The target is a biotin/lipoyl-containing protein from Dokdonia.

Target sequence: MSSPNIITFKCPPGMNADDSVTVDKLTITLNQKVKKGQLLAILSSGNYEVEITAESDGIITELLIEEDQILHRNDIMWKIKTINIAN

Starting minibinder sequence: SKSFFDLTPKEAIELFRSFVKEAKKQGEEEIARVLSLVLDEDSVKKQKEEIKESLEELIEKAKKKGQVRYARVLFIAYYYLNPNLRVRPKKDAQ

Folding the sequences together gives this model.
């Protein structure tokens, strides 16, 4: 059994009463290579927005959301297999 | 006053310390405890995900109680632990 470096990314909490957010922009697709710091998505909630960047280099192995989708806290958005562990 | 989304790390730490004191004074011991964990580098290193989960629960409770200032500080603390999440004021269409 391997210990893959897969990071599951979940929708963060919002400031509004029901913790809902909307996917305003989605810049990634399934199987895309991403670099640390690369913009992945923009969410909006109430009177603010959240820009989400990649924490590490990797590949989008699952993409479970689309633009204009309404999400709630802890909804799974994507999974990234990291590829820059040794450094 | 400066937007809480524009706080430097030092300013965020000072805010958290201020609210630990306020929470203790007002009998909000769980908020004080969790904010104290955010301020403790060793605790964050060892149990970051547990602290984030506690923050999520406390944000929800603070919202339900109408504790707007606590909800806001706890929200800031959550994003402080997640630097890849950059929060900005949304441009108002009005």
């Amino acid at each position: 059994m391997s210990s893959p470096n897969i990071i599951t990314f979940k929708c963060p909490p919002g400031m509004n009463a029901d913790d809902s957010v909307t996917v305003d922009k989605l810049t990634i697709t399934l199987n895309q290579k991403v670099k640390k710091g690369q913009l992945l998505a923009i969410l909006s909630s109430g009177n603010y927005e959240v820009e989400i960047t990649a924490e590490s280099d990797g590949i989008i192995t699952e993409l479970l959301i689309e633009e204009d989708q309404i999400l709630h806290r802890n909804d799974i958005m994507w999974k990234i297999k990291t590829i820059n562990i040794a450094n | 006053s400066k937007s809480f989304f524009d706080l430097t790390p030092k300013e965020a730490i000072e805010l958290f310390r201020s609210f630990v004191k306020e929470a203790k004074k007002q009998g909000e011991e769980e908020i004080a405890r969790v904010l104290s964990l955010v301020l403790d580098e060793d605790s964050v290193k060892k149990q970051k995900e547990e602290i984030k989960e506690s923050l999520e629960e406390l944000i929800e409770k603070a919202k339900k109680k109408g504790q707007v200032r606590y909800a806001r500080v706890l929200f800031i603390a959550y994003y402080y632990l997640n630097p890849n999440l950059r929060v900005r004021p949304k441009k108002d269409a009005q």

All structures and binding effects described here are computed by a model, not measured.

## Round 1: R86L

The swap R86L falls in the binder's strand, where Arg86 hydrogen-bonds backbone to backbone with target Glu51. Predicted affinity hardly moves, and the starting sequence remains the working design. Leucine keeps the same bond, which suggests that the main chain does the work here.

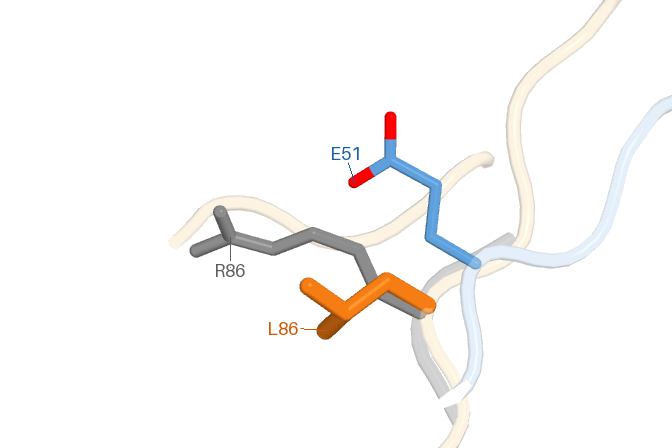
R86L beside target Glu51, with the old side chain gray, the new one orange and target residues blue. Each close-up shows one of several predicted models, with close polar atoms joined by dashes; the text follows the consensus of the predictions, so the two can differ.

## Round 2: K63R

Lys63, on the binder's third helix, hydrogen-bonds to the backbone of target Gly14 and Asn16, rests against Met15 and forms a salt bridge with Asp19. K63R makes no real difference to predicted binding and is set aside. Arginine adds a hydrogen bond to the Met15 backbone but gives up the salt bridge, perhaps an even trade.

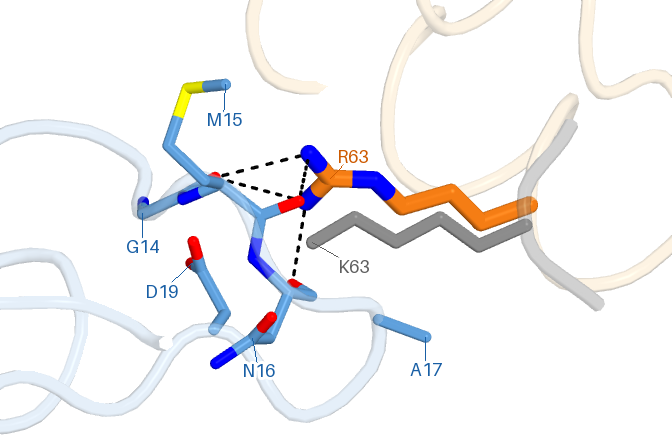
K63R with target Gly14 through Ala17 and Asp19.

## Round 3: E56S, R86L and P89L

On the third helix, Glu56 lies against target Pro13 and pairs with Arg73. In the strand, Arg86 bonds to the target's Glu51 backbone, and Pro89 only grazes Asn47 and Tyr48. Together, E56S, R86L and P89L give a predicted gain, and all three enter the working design.

Ser56 hydrogen-bonds to target Arg73, Leu86 now also leans on Glu51, and Leu89 remains peripheral. Nearby, binder Lys90 picks up a hydrogen bond to target Ser44. R86L was neutral alone, so the other swaps or the combination probably matter, but none can be singled out.

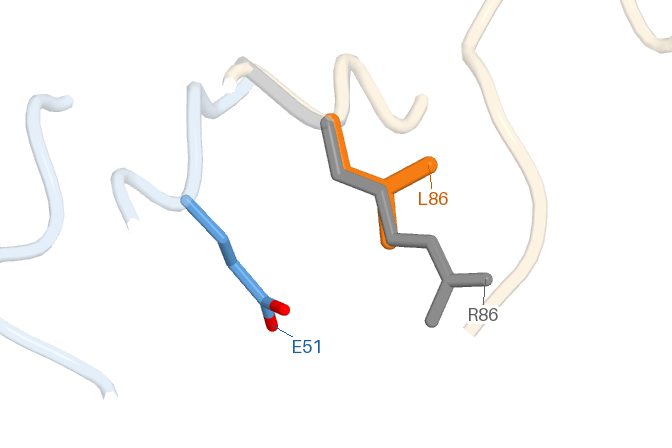
R86L, one of the three swaps, beside target Glu51.

## Round 4: N84R

Just before the binder's strand, Asn84 makes a network of hydrogen bonds with target Thr53 and touches Glu55. N84R brings a large predicted loss and is dropped. Arginine keeps the bonds made by its main chain, but loses the side-chain bond to the Thr53 backbone and comes close to target Lys36. The missing bond and the repulsion between positive charges are both likely costs.

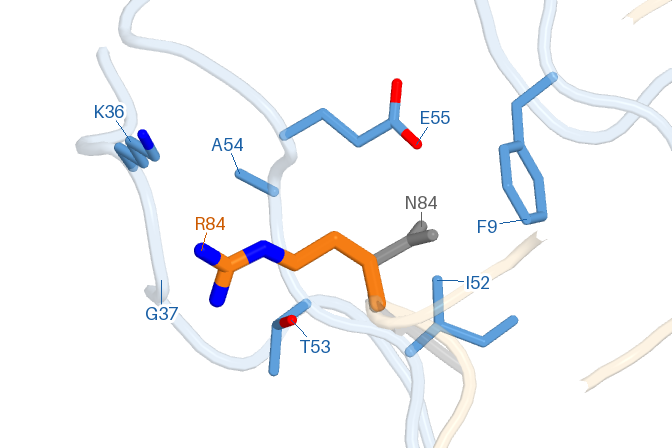
N84R among target residues including Lys36, Thr53 and Glu55.

## Round 5: F4P, L58A and L85Q

Binder Phe4 touches target Met15, Leu58 has no lasting target contact, and Leu85 sits in a hydrophobic patch formed by target Phe9, Pro12, Val50 and Ile52. The combination of F4P, L58A and L85Q is expected to reduce affinity, so the working design stands.

Pro4 and Ala58 make no stable contact with the target, and Gln85 retains only Phe9. Lost packing could be responsible, as could a helix less well supported by alanine, and this round cannot separate them.

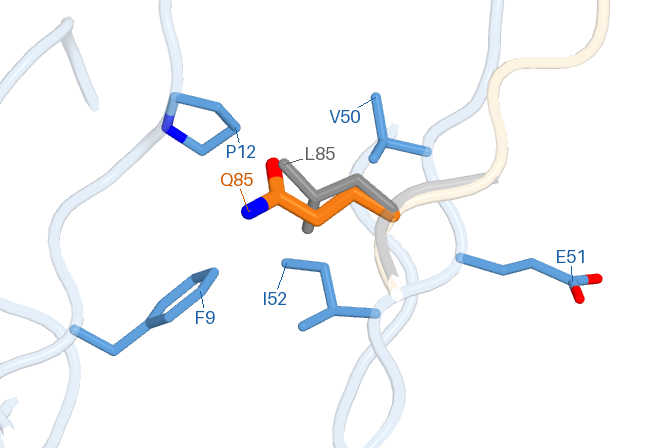
L85Q, one of the three swaps, with target Phe9, Pro12, Val50 and Ile52.

## Round 6: Y79D

From the binder's fourth helix, Tyr79 covers target Pro12 and Val50 and hydrogen-bonds to the Pro13 backbone. The result of Y79D is a predicted loss, and tyrosine stays. Aspartate holds none of these contacts, and binder Leu85 also slips off Pro12. A short, charged side chain seems poorly suited to this largely nonpolar surface.

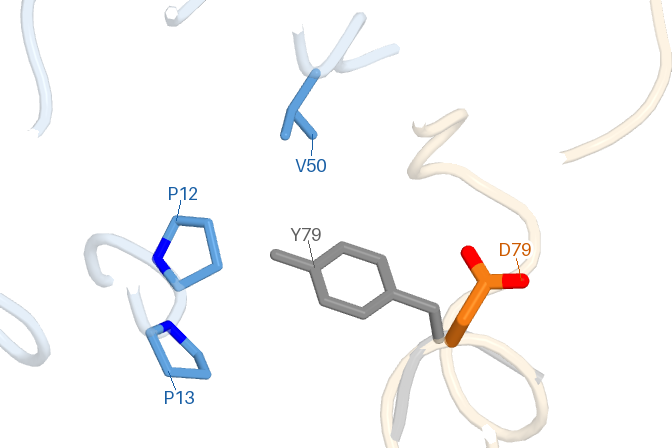
Y79D with target Pro12, Pro13 and Val50.

## Round 7: L89M

Binder Leu89 only brushes target Asn47 and Tyr48. With L89M, predicted affinity is essentially unchanged, so leucine is kept. Methionine settles against Asn47, but a little extra packing at the edge of the interface apparently counts for little.

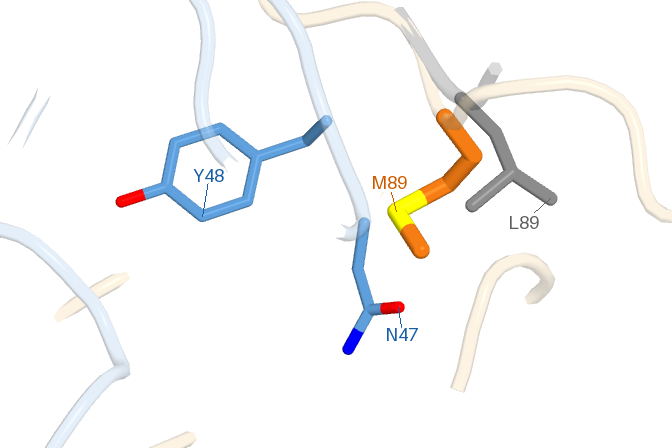
L89M beside target Asn47 and Tyr48.

## Round 8: L89I

L89I puts a β-branched residue at the same strand position, in place of leucine's glancing contact with target Asn47 and Tyr48. Neither a gain nor a loss is predicted, and the swap is not kept. Isoleucine reaches target Met15 instead. Three different hydrophobic side chains fare alike, suggesting a tolerant position.

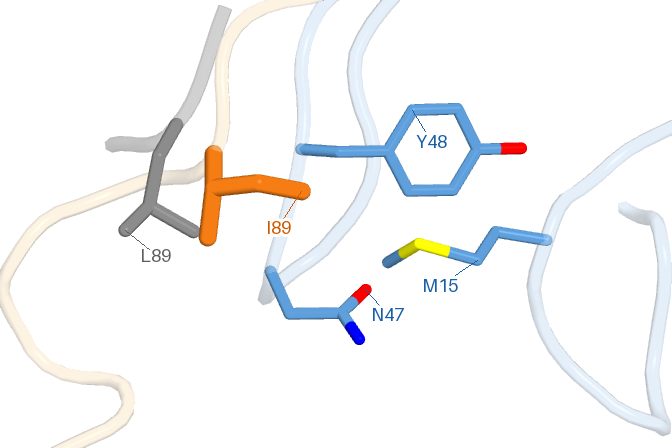
L89I with target Met15, Asn47 and Tyr48.

## Round 9: K63E

K63E reverses the charge of binder Lys63, which bonds to the backbone of target Gly14 and Asn16 and pairs with Asp19. The swap is expected to reduce affinity and is discarded. Glutamate touches target Ala17 and finds a salt bridge with Arg73, while binder Ser56 loses its bond to that arginine. The likely problem is that a carboxylate cannot donate hydrogen bonds to the loop's carbonyls, as lysine and arginine can.

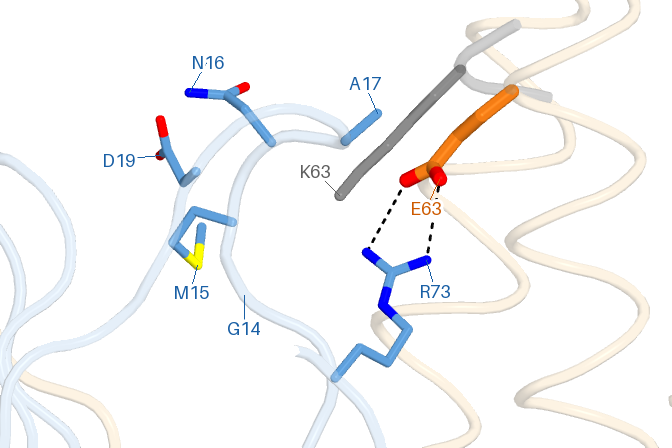
K63E with target Gly14 through Ala17, Asp19 and Arg73.

## Round 10: L85F

L85F introduces an aromatic ring where binder Leu85 nestles among target Phe9, Pro12, Val50 and Ile52. A predicted loss follows, and leucine is retained. Phenylalanine keeps three of those partners but misses Phe9, and the hydrogen bonds from binder Tyr79 and Lys90 to target Pro13 and Ser44 disappear. The ring may be too bulky to fit without shifting its neighbors.

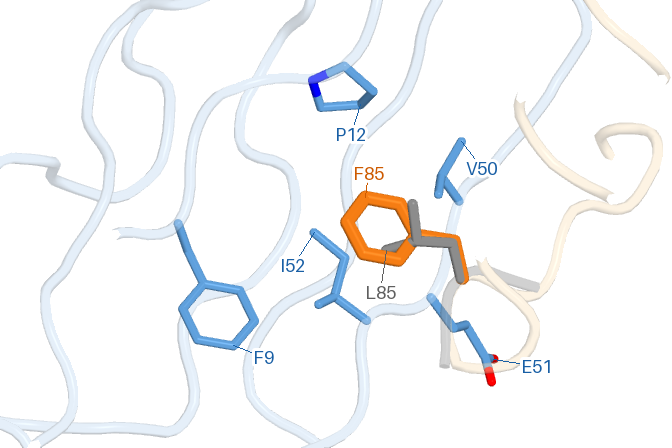
L85F with target Phe9, Pro12, Val50 and Ile52.

## Round 11: E60A

On the third helix, binder Glu60 lies against target Arg73 but also near the like-charged Asp19. Trimming it with E60A leaves predicted binding about level, and the working design is unchanged. Alanine scarcely reaches either residue, so removing an attraction and a repulsion together may cancel out.

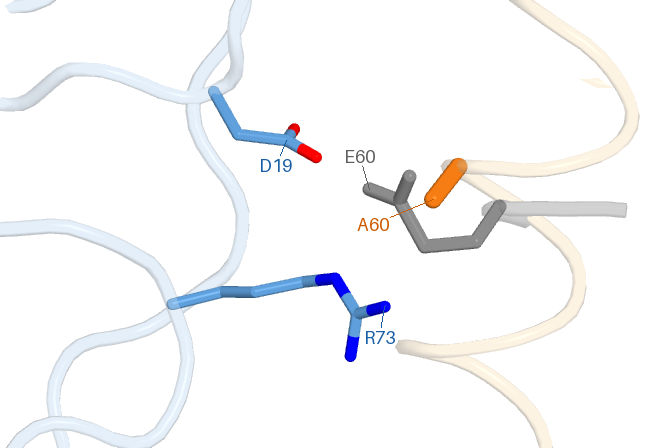
E60A with target Asp19 and Arg73.

## Round 12: L85P

L85P places proline at the start of the binder's strand, where leucine contacts target Phe9, Pro12, Val50 and Ile52. The predicted loss is large, and the swap is rejected. The model cannot place this binder with confidence, so there are no new contacts to interpret. Proline restricts the main chain and lacks an amide hydrogen, which could disrupt the strand pairing on either side.

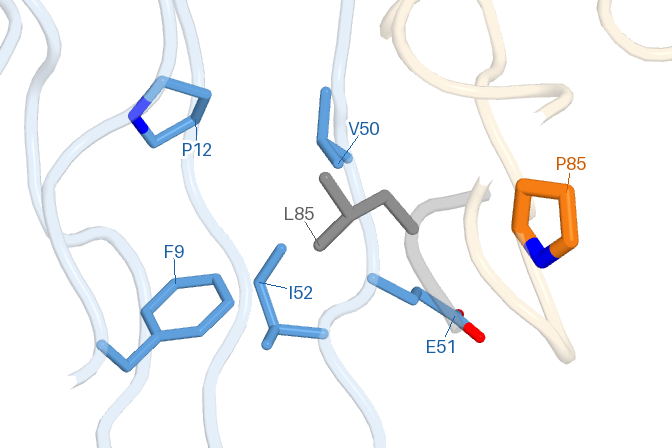
L85P with target Phe9, Pro12, Val50 and Ile52.

## Round 13: F75L

Phe75, on the binder's fourth helix, rests on target Gly14 and Met15. F75L is expected to enhance affinity and joins the working design. Leucine contacts target Pro13 and Met15, and binder Tyr79 and Val87 now reach Met15 too. The smaller side chain may let the surrounding residues close around that methionine.

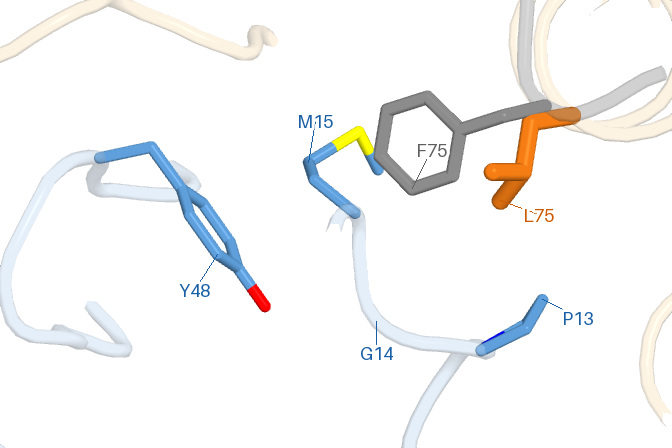
F75L with target Pro13, Gly14, Met15 and Tyr48.

## Round 14: L85Q

L85Q now comes alone, replacing the binder leucine that touches target Phe9, Pro12, Val50 and Ile52. Predicted affinity holds roughly steady, and Leu85 stays. Glutamine again keeps only Phe9, while binder Tyr79 picks up Pro12.

Full hydrophobic coverage thus seems dispensable here, and the losses with phenylalanine and proline more likely reflect bulk and backbone geometry. The loss in round 5 may have come from the other swaps, although the background has since changed.

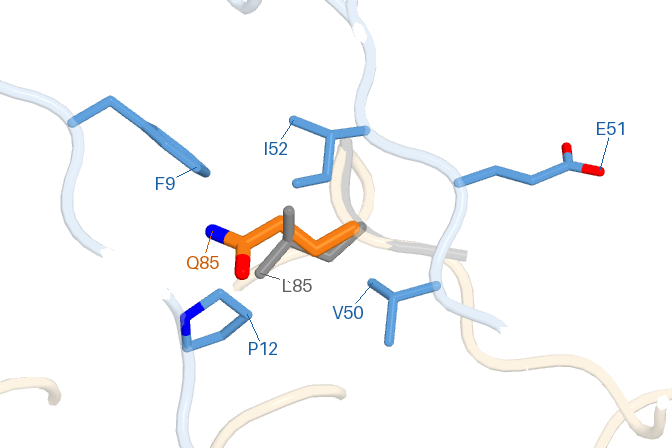
L85Q with target Phe9, Pro12, Val50 and Ile52.

## Round 15: K63R

In the current working design, Lys63 bonds to the backbone of target Gly14 and Asn16, touches Ala17 and pairs with Asp19. Here K63R yields a predicted gain and is carried forward. Arginine bonds to the Gly14 and Met15 backbone and lies along Asn16 and Ala17, without the salt bridge.

These contacts resemble those of the neutral round 2, so they do not explain the difference. The intervening swaps, perhaps F75L against the same target loop, may have changed what arginine can contribute.

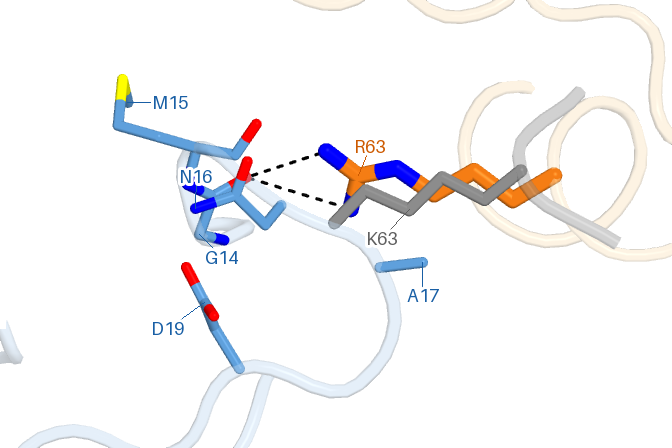
K63R with target Gly14 through Ala17 and Asp19.

## Round 16: E53K

Glu53, on the binder's third helix, forms a salt bridge with target Lys10. Reversing its charge with E53K produces a predicted loss, so glutamate remains. The new lysine finds no steady partner, and the bridge between binder Glu57 and target Arg73 also goes. This face of the helix probably needs acidic residues to complement the target's basic ones.

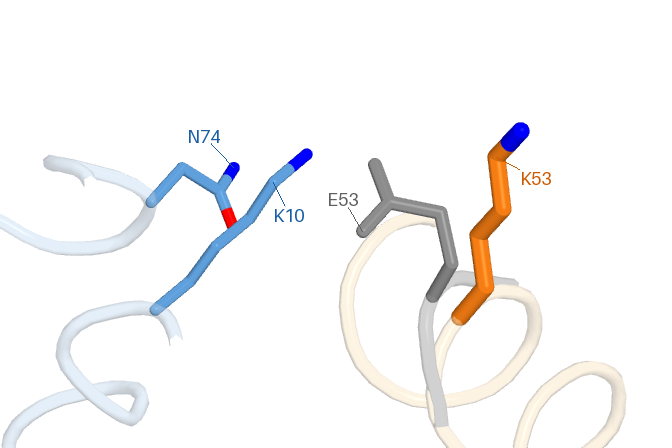
E53K with target Lys10 and Asn74.

## Round 17: L86P

Binder Leu86 meets target Glu51 through a backbone hydrogen bond. L86P is expected to reduce affinity and is not adopted. Proline still makes a backbone bond and also touches Glu51, so the local contacts offer little explanation. Since arginine and leucine were interchangeable here, proline's rigid backbone and missing amide hydrogen are plausible causes.

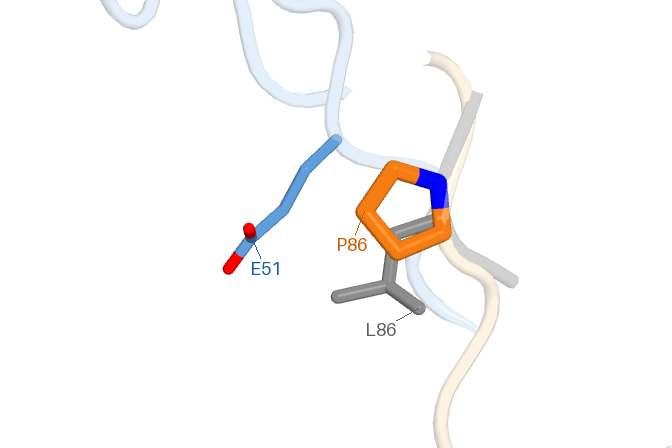
L86P beside target Glu51.

## Round 18: L75I

Binder Leu75 lies against target Pro13 and Met15. Exchanging it for its isomer with L75I gives a predicted loss, and leucine is kept. Isoleucine holds Met15 but loses Pro13, a contact that phenylalanine also lacked before round 13. Shape seems to matter here, and β-branching is also less favorable in a helix.

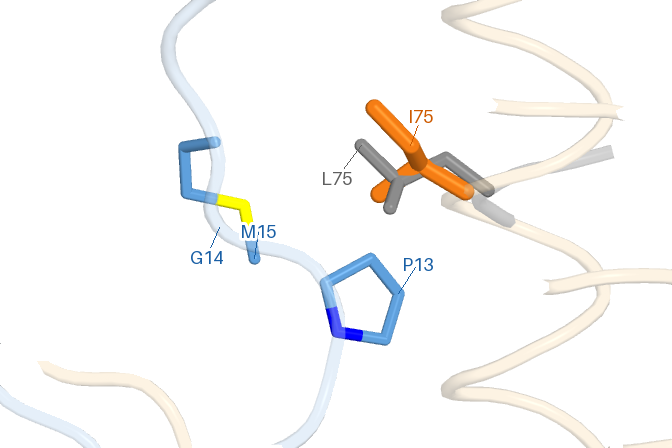
L75I with target Pro13, Gly14 and Met15.

## What the predictions favor

The best design comes from round 15 and carries E56S, K63R, F75L, R86L and P89L. It shows a large predicted gain over the start, with a confidently modelled interface.

Final sequence: SKSFFDLTPKEAIELFRSFVKEAKKQGEEEIARVLSLVLDEDSVKKQKEEIKESLSELIEKARKKGQVRYARVLLIAYYYLNPNLLVRLKKDAQ

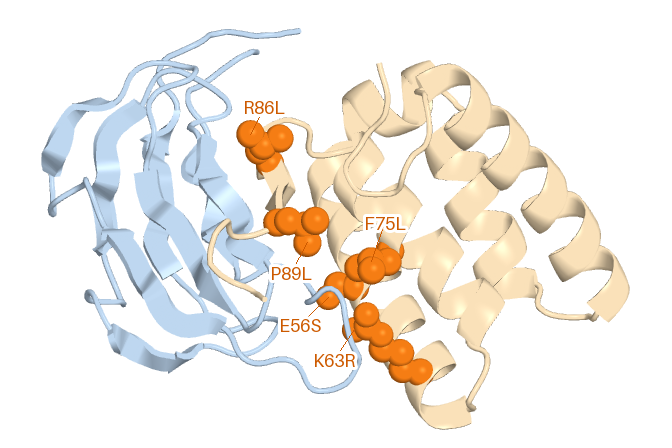
The final complex, with the target pale blue, the binder pale orange and side chains that differ from the start as orange spheres.

The predictions favor a binder whose residues 84 to 90 pair with the target's backbone from Thr53 to Asn47. Binder position 84 suits asparagine, which bonds to target Thr53, whereas arginine near target Lys36 is costly. Position 85 accepts leucine or glutamine but disfavors the bulkier phenylalanine. Proline is best avoided at 85 and 86, while 89 takes leucine, methionine or isoleucine equally well.

Against the target loop from Pro12 to Ala17, the favored binder residues are leucine at 75, ahead of phenylalanine or isoleucine, and tyrosine rather than aspartate at 79. Position 63 calls for a positively charged hydrogen-bond donor, with arginine preferred in the later background and glutamate disfavored.

On the binder's third helix, Glu53 pairs with target Lys10, and Ser56 and Glu57 engage Arg73, while Glu60 appears dispensable. The predictions favor keeping this face acidic and avoiding a positive charge at 53.